# Mutating a minibinder against a Lar family protein

The target was a Lar family restriction alleviation protein from Bordetella ansorpii.

Target sequence: MTQPKEPPLYMYRCPRCASDDVGHDATSRFNPVTQTWELNSEYDDAWCQKCGDVSLVAYEVQGQALHDLREQVHAHQAAERLHDAAGDLFAALRRAAWFIEHAGALPPPERQARHAEVRQGWENAFTKAVQT

Starting binder: MDDDGRYRYRLYLYIDIERGRLEIEVRIDKYRRDPGGEDELLYTFEWDLSLDLARPPSPDDTFEFDRDFDSLDEAIRTLMRILLRVVPRLR

In silico complex, binder last:
């Protein structure tokens, strides 16, 4: 039995009109490393676009809607992993390029040790990229 | 230093997928150009790896790439481009 254990998926809705166009208040902080505004704090105050202030109701997604949502969640996670893997691969390849360019200037024992280190780094990055 | 025309680089890439097992080899050779004779091999960087794939593509397949480059940057960018096309198909 190799079926993954998938947790239930939830959505939130307005208790008055059942709309999914809901949210709650939050603050954000600018992250200078990513150059994006990131979620900082969330507050319990919640809203529905139609009804104004409400307390949101979570419901467990069922049936075809669950199937569709799981596919979207999986696709998002796969894209995130591929993006991270591409960055790791590029970094490993740049380290290898630097080594190839400068290897002739290294004493043979150091060159051999650095070669093995660069090879291992590349192997790790490639393996990670393939084994989501 | 890599742009003075004194060097050439050979990129060799071999990828084989057979019965769910991946074999990959990458080789980068650095040569010193000799305008009057044969280029001299200065250094070989070689990397190879074998993996069992969890979700192997079907059917089995082989890919081979072997080309010279005037700069190491071009060789590395080409290798990265190929890998970015291959890796998603192996996952």
């Amino acid at each position: 039995m190799t079926q993954p254990k998938e947790p239930p998926l939830y959505m939130y809705r307005c208790p008055r009109c059942a709309s999914d166009d809901v949210g709650h208040d939050a603050t954000s902080r600018f992250n200078p490393v990513t150059q994006t505004w990131e979620l900082n704090s969330e507050y319990d105050d919640a809203w529905c676009q139609k009804c104004g202030d409400v307390s949101l109701v979570a419901y467990e997604v069922q049936g075809q809607a669950l199937h569709d949502l799981r596919e979207q969640v999986h696709a998002h996670q796969a894209a995130e992993r591929l993006h991270d893997a591409a960055g790791d691969l590029f970094a490993a390849l740049r380290r290898a390029a630097w080594f190839i360019e400068h290897a002739g200037a290294l004493p043979p024992p150091e060159r051999q040790a650095r070669h093995a280190e660069v090879r291992q780094g590349w192997e790790n990055a490639f393996t990670k990229a393939v084994q989501t | 230093m890599d742009d003075d025309g004194r060097y050439r680089y050979r990129l060799y890439l071999y990828i084989d997928i057979e019965r769910g097992r991946l074999e990959i080899e990458v080789r980068i050779d650095k040569y010193r150009r000799d305008p009057g004779g044969e280029d001299e091999l200065l250094y070989t960087f070689e990397w190879d790896l074998s993996l069992d794939l969890a979700r192997p593509p079907s059917p089995d397949d082989t890919f081979e790439f072997d080309r010279d480059f005037d700069s190491l940057d071009e060789a590395i960018r080409t290798l990265m481009r190929i890998l970015l096309r291959v890796v998603p198909r192996l996952r």

All structures and binding outcomes here were computed, and none was tested experimentally.

1. With leucine 22 to phenylalanine and leucine 90 to methionine in place, the binder was predicted to bind worse than the starting design, which remained the incumbent. Binder Phe22 met target Phe126 just as leucine had, while Met90 let go of target Val130. Losing that hydrophobic contact, and others elsewhere, may have outweighed a new salt bridge between binder Lys30 and target Glu101.

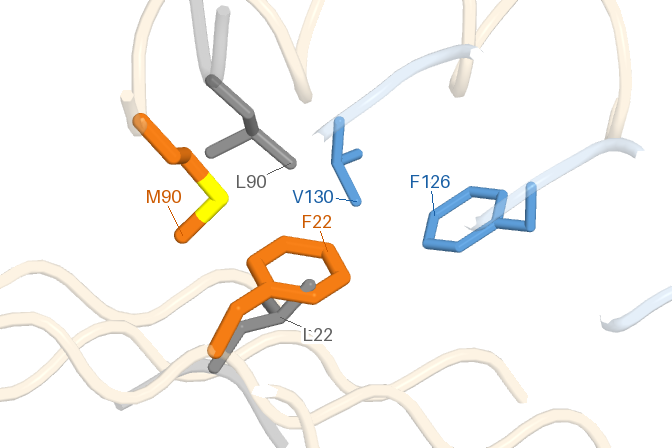
Leucine 90 to methionine and leucine 22 to phenylalanine near target Phe126 and Val130, with old side chains gray (overlaid on the new pose), new ones orange and target residues blue. These views use one predicted model apiece and draw its polar contacts as dashes; a bond that most other predictions lack is treated as absent in the text.

2. The mutant combining phenylalanine 45 to tyrosine, arginine 55 to proline, leucine 72 to threonine and leucine 79 to glutamine showed far poorer predicted binding. On the binder's third strand, Phe45 had nestled among target Ala96, Phe99, Ile100, His115, Val118, Arg119 and Trp122. Tyrosine lost Ala96, Val118, Arg119 and Trp122, suggesting a pocket with little room for a hydroxyl. On the binder's helix, the polar Thr72 and Gln79 gave up target Ile100 and Trp122, respectively.

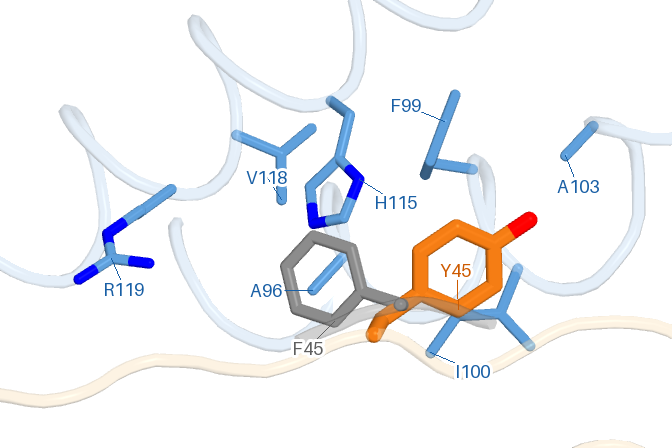
Phenylalanine 45 to tyrosine, with target Ala96, Phe99, Ile100, His115 and Val118.

3. After aspartate 2 to glutamate, phenylalanine 45 to isoleucine, leucine 49 to phenylalanine and arginine 55 to glutamate, the modelled grip was far looser. No reliable complex emerged, so there were no new contacts to read. Isoleucine may have filled the binder's Phe45 pocket on the target poorly, but the other mutations could also have been responsible.

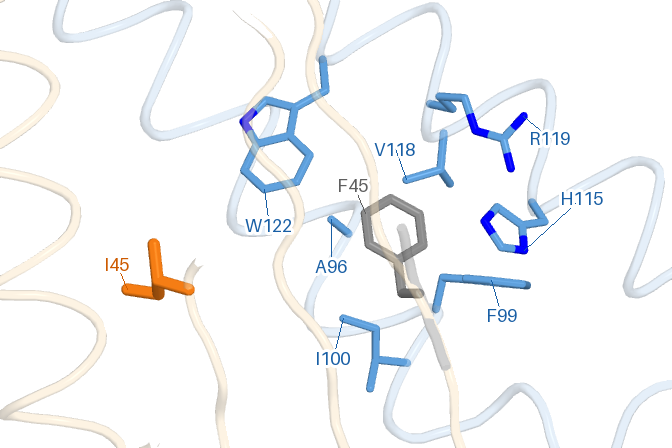
Phenylalanine 45 to isoleucine, overlaid on the incumbent's pose near target Phe99, Val118 and Trp122.

4. Given tyrosine 43 to asparagine and arginine 91 to tyrosine, the model expected essentially unaltered binding, and the incumbent stayed. Binder Asn43 exchanged the ring's packing for hydrogen bonds to target Arg111 and the backbone of Phe99 and Ile100. At the binder's tail, Tyr91 removed a positive charge beside target Arg81 and kept the hydrogen bond to the target's Ala129 backbone. Gains and losses may have cancelled.

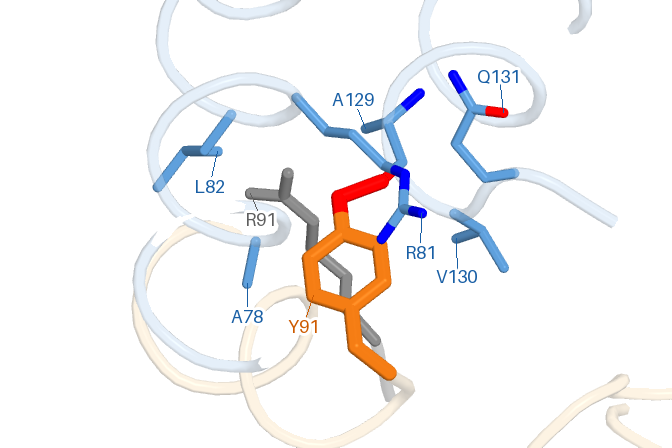
Arginine 91 to tyrosine near target Ala78, Arg81 and Ala129, with the old binder overlaid on the new pose.

5. With tyrosine 9 to phenylalanine, leucine 51 to isoleucine, arginine 55 to histidine and leucine 72 to lysine, predicted binding was much worse. Binder Lys72 still touched target Ala97, Ile100 and Glu101, but brought a charge to a partly hydrophobic patch, a plausible cost. Binder Ile51 slipped from target Phe126 toward Gln131, while positions 9 and 55 lost only marginal contacts.

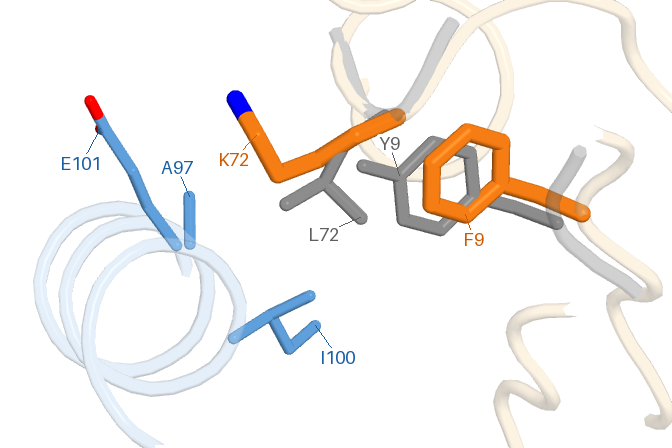
Leucine 72 to lysine and tyrosine 9 to phenylalanine, with target Ala97, Ile100 and Glu101.

6. The mutant carrying isoleucine 76 to tyrosine, methionine 80 to isoleucine, leucine 83 to asparagine and valine 87 to serine showed far poorer computed binding. The model could not place it convincingly. These positions lined the binder's helix, where Ile76 had met target Leu93 and Ala97, Met80 had reached Ala86, Leu89, Phe90 and Leu93, and Val87 had covered Phe126, Ala129 and Val130. Changing shape and polarity together probably spoiled this hydrophobic stripe.

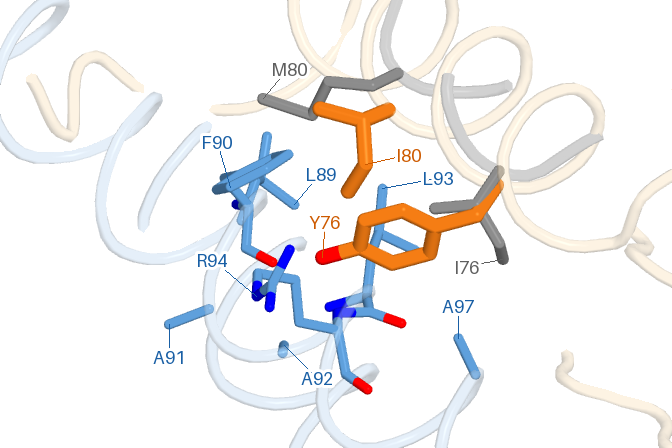
Methionine 80 to isoleucine and isoleucine 76 to tyrosine, overlaid on the incumbent's pose near target Leu89, Phe90, Leu93 and Ala97.

7. After lysine 30 to arginine, tryptophan 47 to glutamine, leucine 49 to isoleucine and valine 87 to isoleucine, the predicted grip was tighter, and this mutant became the incumbent. Binder Arg30 settled against target Ile100 and Glu101, which lysine had only grazed. Gln47 lost target Phe126 but hydrogen-bonded to Trp122 and Glu123, and Ile49 added contact with Trp122. Binder Ile87 kept valine's partners, perhaps fitting them more snugly. No single mutation could be credited.

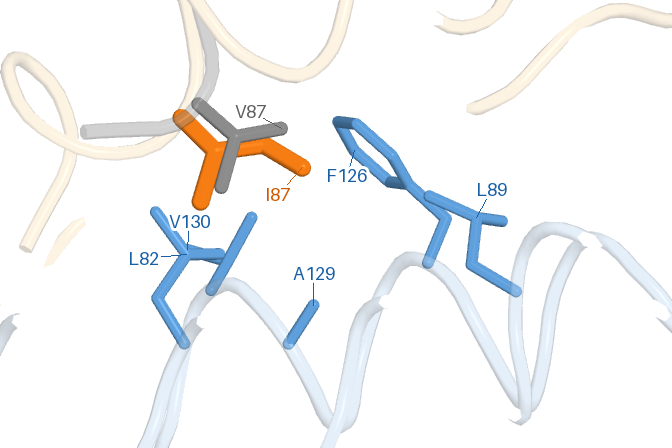
Valine 87 to isoleucine, with target Phe126, Ala129 and Val130.

8. Given leucine 22 to phenylalanine, isoleucine 49 to leucine, leucine 51 to methionine and isoleucine 76 to leucine, the model expected diminished binding. Binder positions 22 and 49 kept their partners, and Met51 gained target Phe126. Binder Leu76, however, lost target Leu93, so moving a branch along the side chain may have loosened the helix's fit.

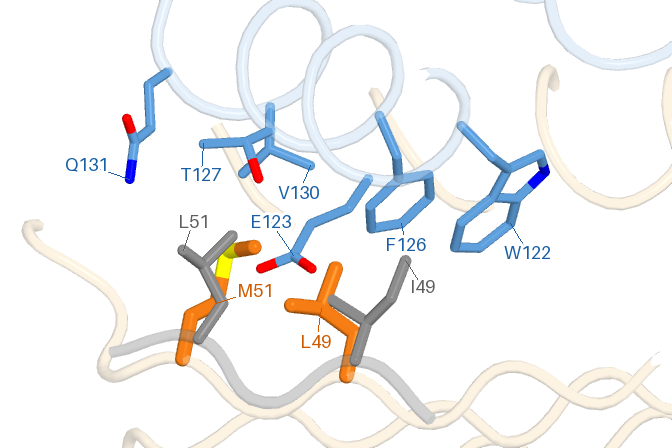
Isoleucine 49 to leucine and leucine 51 to methionine, with target Trp122, Glu123, Phe126 and Val130.

9. With tyrosine 43 to phenylalanine and leucine 83 to glutamine in place, the binder was predicted to bind better, and both mutations joined the incumbent. Binder Phe43 gave up the hydrogen bond to target His115 but gained hydrophobic contact with Ile100, while the backbone of binder Glu46 picked up His115. Binder Gln83 stayed against target Leu89 and Phe126 and hydrogen-bonded to Trp122. A polar group among greasy neighbours can pay its way when it finds a partner, though either mutation might have driven the gain.

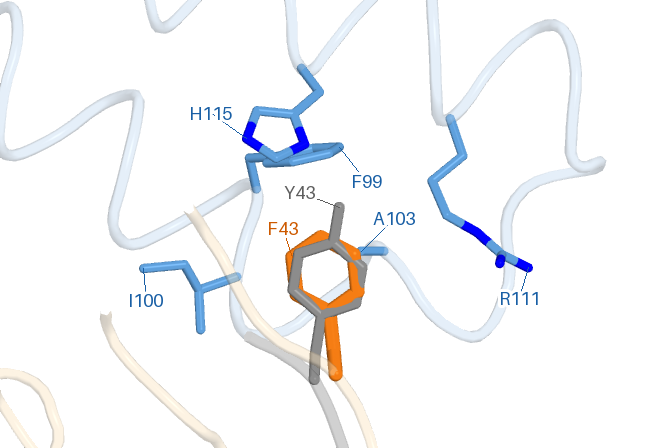
Tyrosine 43 to phenylalanine, with target Phe99, Ile100, Ala103, Arg111 and His115.

10. The leucine 22 to valine and alanine 54 to arginine mutant showed roughly unchanged predicted binding and was not kept. The shorter binder Val22 only brushed target Phe126, while Arg54, in a loop, made a new hydrogen bond to the target's Gln131 backbone. One may have offset the other.

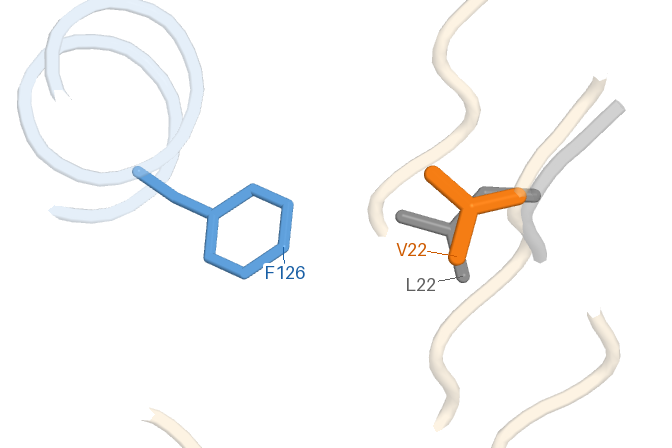
Leucine 22 to valine beside target Phe126.

11. After isoleucine 28 to arginine, phenylalanine 45 to leucine, glutamate 46 to arginine and leucine 90 to glutamine, the computed grip was far looser. No trustworthy binding arrangement was found. Binder Ile28 and Leu90 had rested on target Ile100 and Val130, unlikely homes for charged or polar groups, and Leu45 offered the pocket less bulk than the ring had.

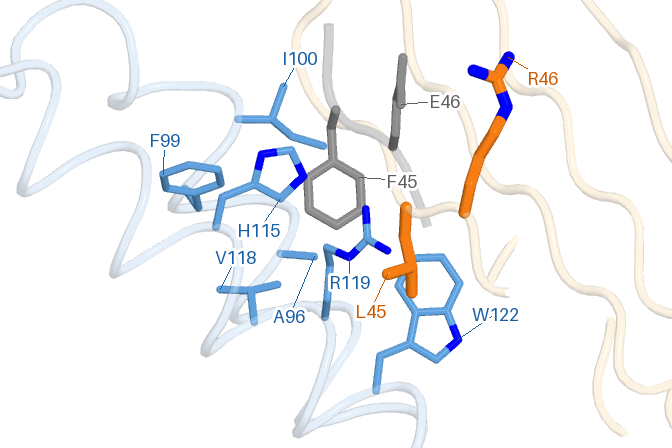
Phenylalanine 45 to leucine and glutamate 46 to arginine, overlaid on the incumbent's pose near target His115, Arg119 and Trp122.

12. Given methionine 1 to serine and leucine 72 to isoleucine, the model expected about the same binding, so the incumbent stood. Binder Ile72 preserved leucine's contacts with target Ala97, Ile100 and Glu101, as might suit a similarly sized hydrophobe. Binder Ser1 added a hydrogen bond to Glu101 without evident benefit.

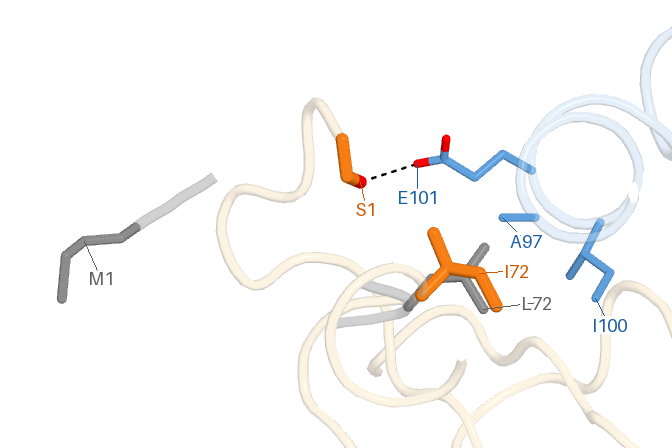
Leucine 72 to isoleucine and methionine 1 to serine, with target Ala97, Ile100 and Glu101.

13. With glutamate 46 to methionine and leucine 72 to histidine, the binder was predicted to bind far worse. Binder His72 hydrogen-bonded to target Glu101 but lost Ile100, the same trade threonine had made. Binder Met46 kept its backbone hydrogen bond to target His115 and lost the one to Arg119. The new polar contact apparently could not cover these losses.

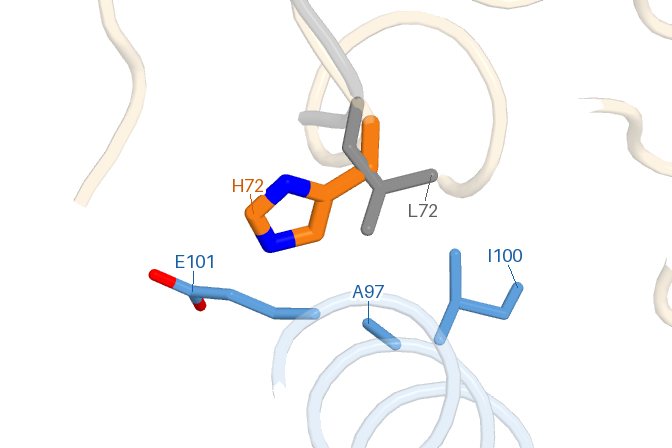
Leucine 72 to histidine, with target Ala97, Ile100 and Glu101.

14. The mutant with leucine 72 to tyrosine, leucine 79 to methionine, leucine 84 to aspartate and isoleucine 87 to leucine showed much poorer predicted binding. Its position on the target was uncertain, leaving the cause open. Binder Tyr72 may have been too bulky beside target Ala97, and Met79 and Leu87 reshaped the helix face that had met target Trp122 and Phe126.

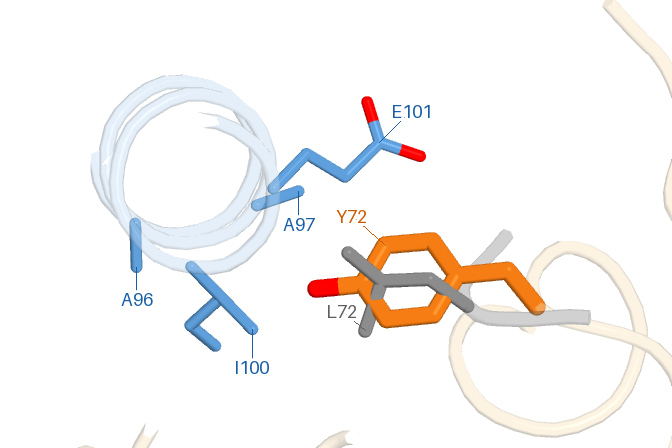
Leucine 72 to tyrosine, overlaid on the incumbent's pose near target Ala97, Ile100 and Glu101.

15. After arginine 30 to phenylalanine, phenylalanine 45 to methionine, leucine 72 to tyrosine and leucine 79 to glutamine, the modelled grip was far looser. No dependable complex formed. Binder positions 30, 45 and 72 had all touched target Ile100, and 45 and 79 had touched Trp122, so the combination probably disturbed both patches at once.

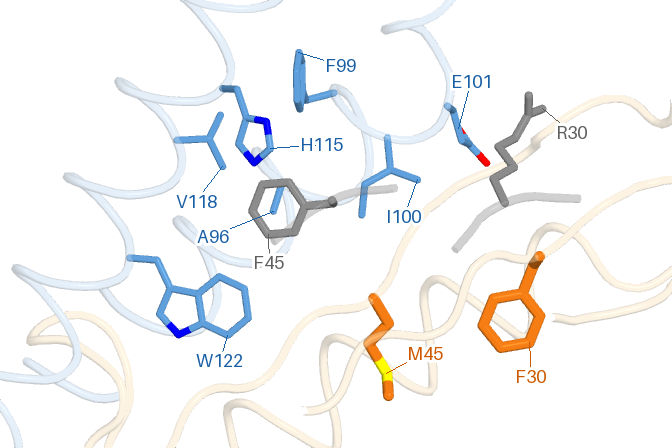
Phenylalanine 45 to methionine and arginine 30 to phenylalanine, overlaid on the incumbent's pose near target Ile100, Glu101 and Trp122.

16. Given isoleucine 28 to tyrosine and glutamine 83 to asparagine, the model expected greatly diminished binding. It could not settle on a docked structure. One carbon shorter than glutamine, binder Asn83 may have missed target Trp122, leaving an unpaired amide where leucine had been tolerated. Binder Tyr28 could equally have crowded target Ile100.

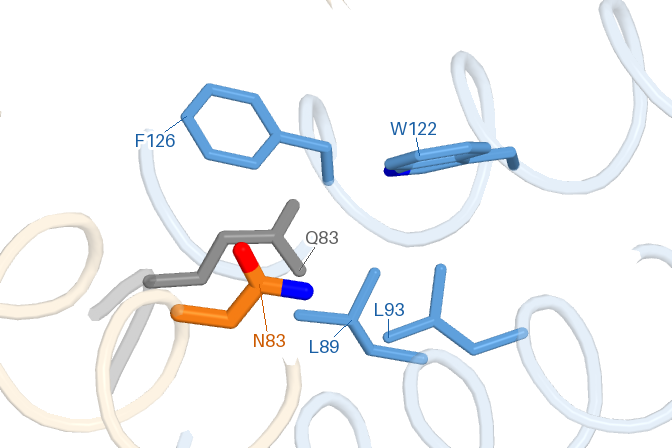
Glutamine 83 to asparagine, overlaid on the incumbent's pose near target Leu89, Trp122 and Phe126.

17. With glutamine 47 to tryptophan and arginine 91 to glutamine in place, predicted binding was about the same, and the incumbent stayed. The restored binder Trp47 added contacts with target Glu123 and Phe126, while binder Gln83 lost Leu89 and Phe126. Binder Gln91 kept the hydrogen bond to the target's Ala129 backbone. Glutamine at 47 therefore seemed dispensable to the earlier gain.

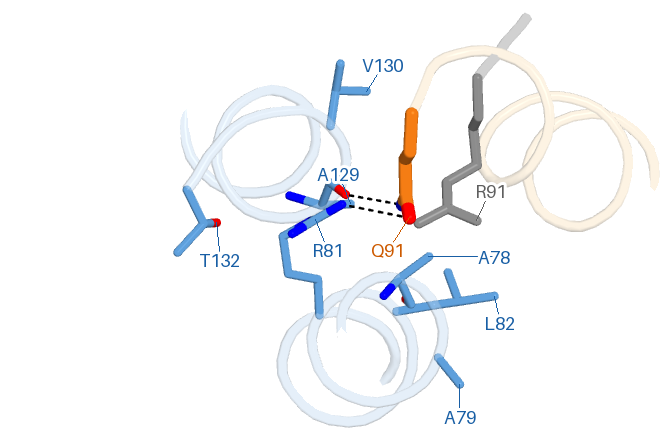
Arginine 91 to glutamine, with target Ala78, Ala129 and Val130.

The best design was mutant 9, which carried Arg30, Phe43, Gln47, Ile49, Gln83 and Ile87. It had a confidently modelled interface and was predicted to bind better than the start.

Final binder: MDDDGRYRYRLYLYIDIERGRLEIEVRIDRYRRDPGGEDELLFTFEQDISLDLARPPSPDDTFEFDRDFDSLDEAIRTLMRIQLRVIPRLR

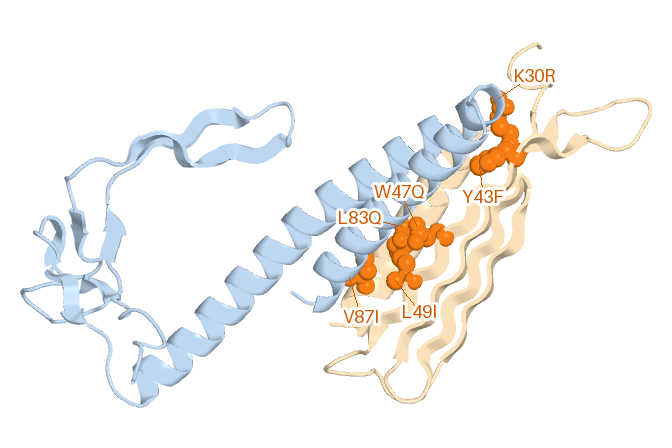
The final complex, with the target pale blue, the binder pale orange and side chains that differ from the start as orange spheres.

The predictions favor a binder that covers the target's hydrophobic helical surface, especially Leu93, Ile100, Trp122, Phe126 and Val130. Because mutations always came in groups, preferences at single positions are inferences.

On the binder's strands, the predictions favor phenylalanine at 45, in the pocket between target Phe99 and Trp122, with compact hydrophobes at 28 and 49. Phe43 and Arg30 add cover around target Ile100. On the binder's helix, they favor leucine or isoleucine at 72 and a hydrophobic stripe of Ile76, Leu79, Met80, Ile87 and Leu90, with Gln83 reaching target Trp122. Binder positions 47 and 91 appear more forgiving.

They argue against replacing binder Phe45, putting polar, charged or aromatic side chains at 72, using arginine or tyrosine at 28, and shortening 83 to asparagine. Extra hydrogen bonds at the rim brought no clear predicted gain, so they look like a poor trade for close hydrophobic packing.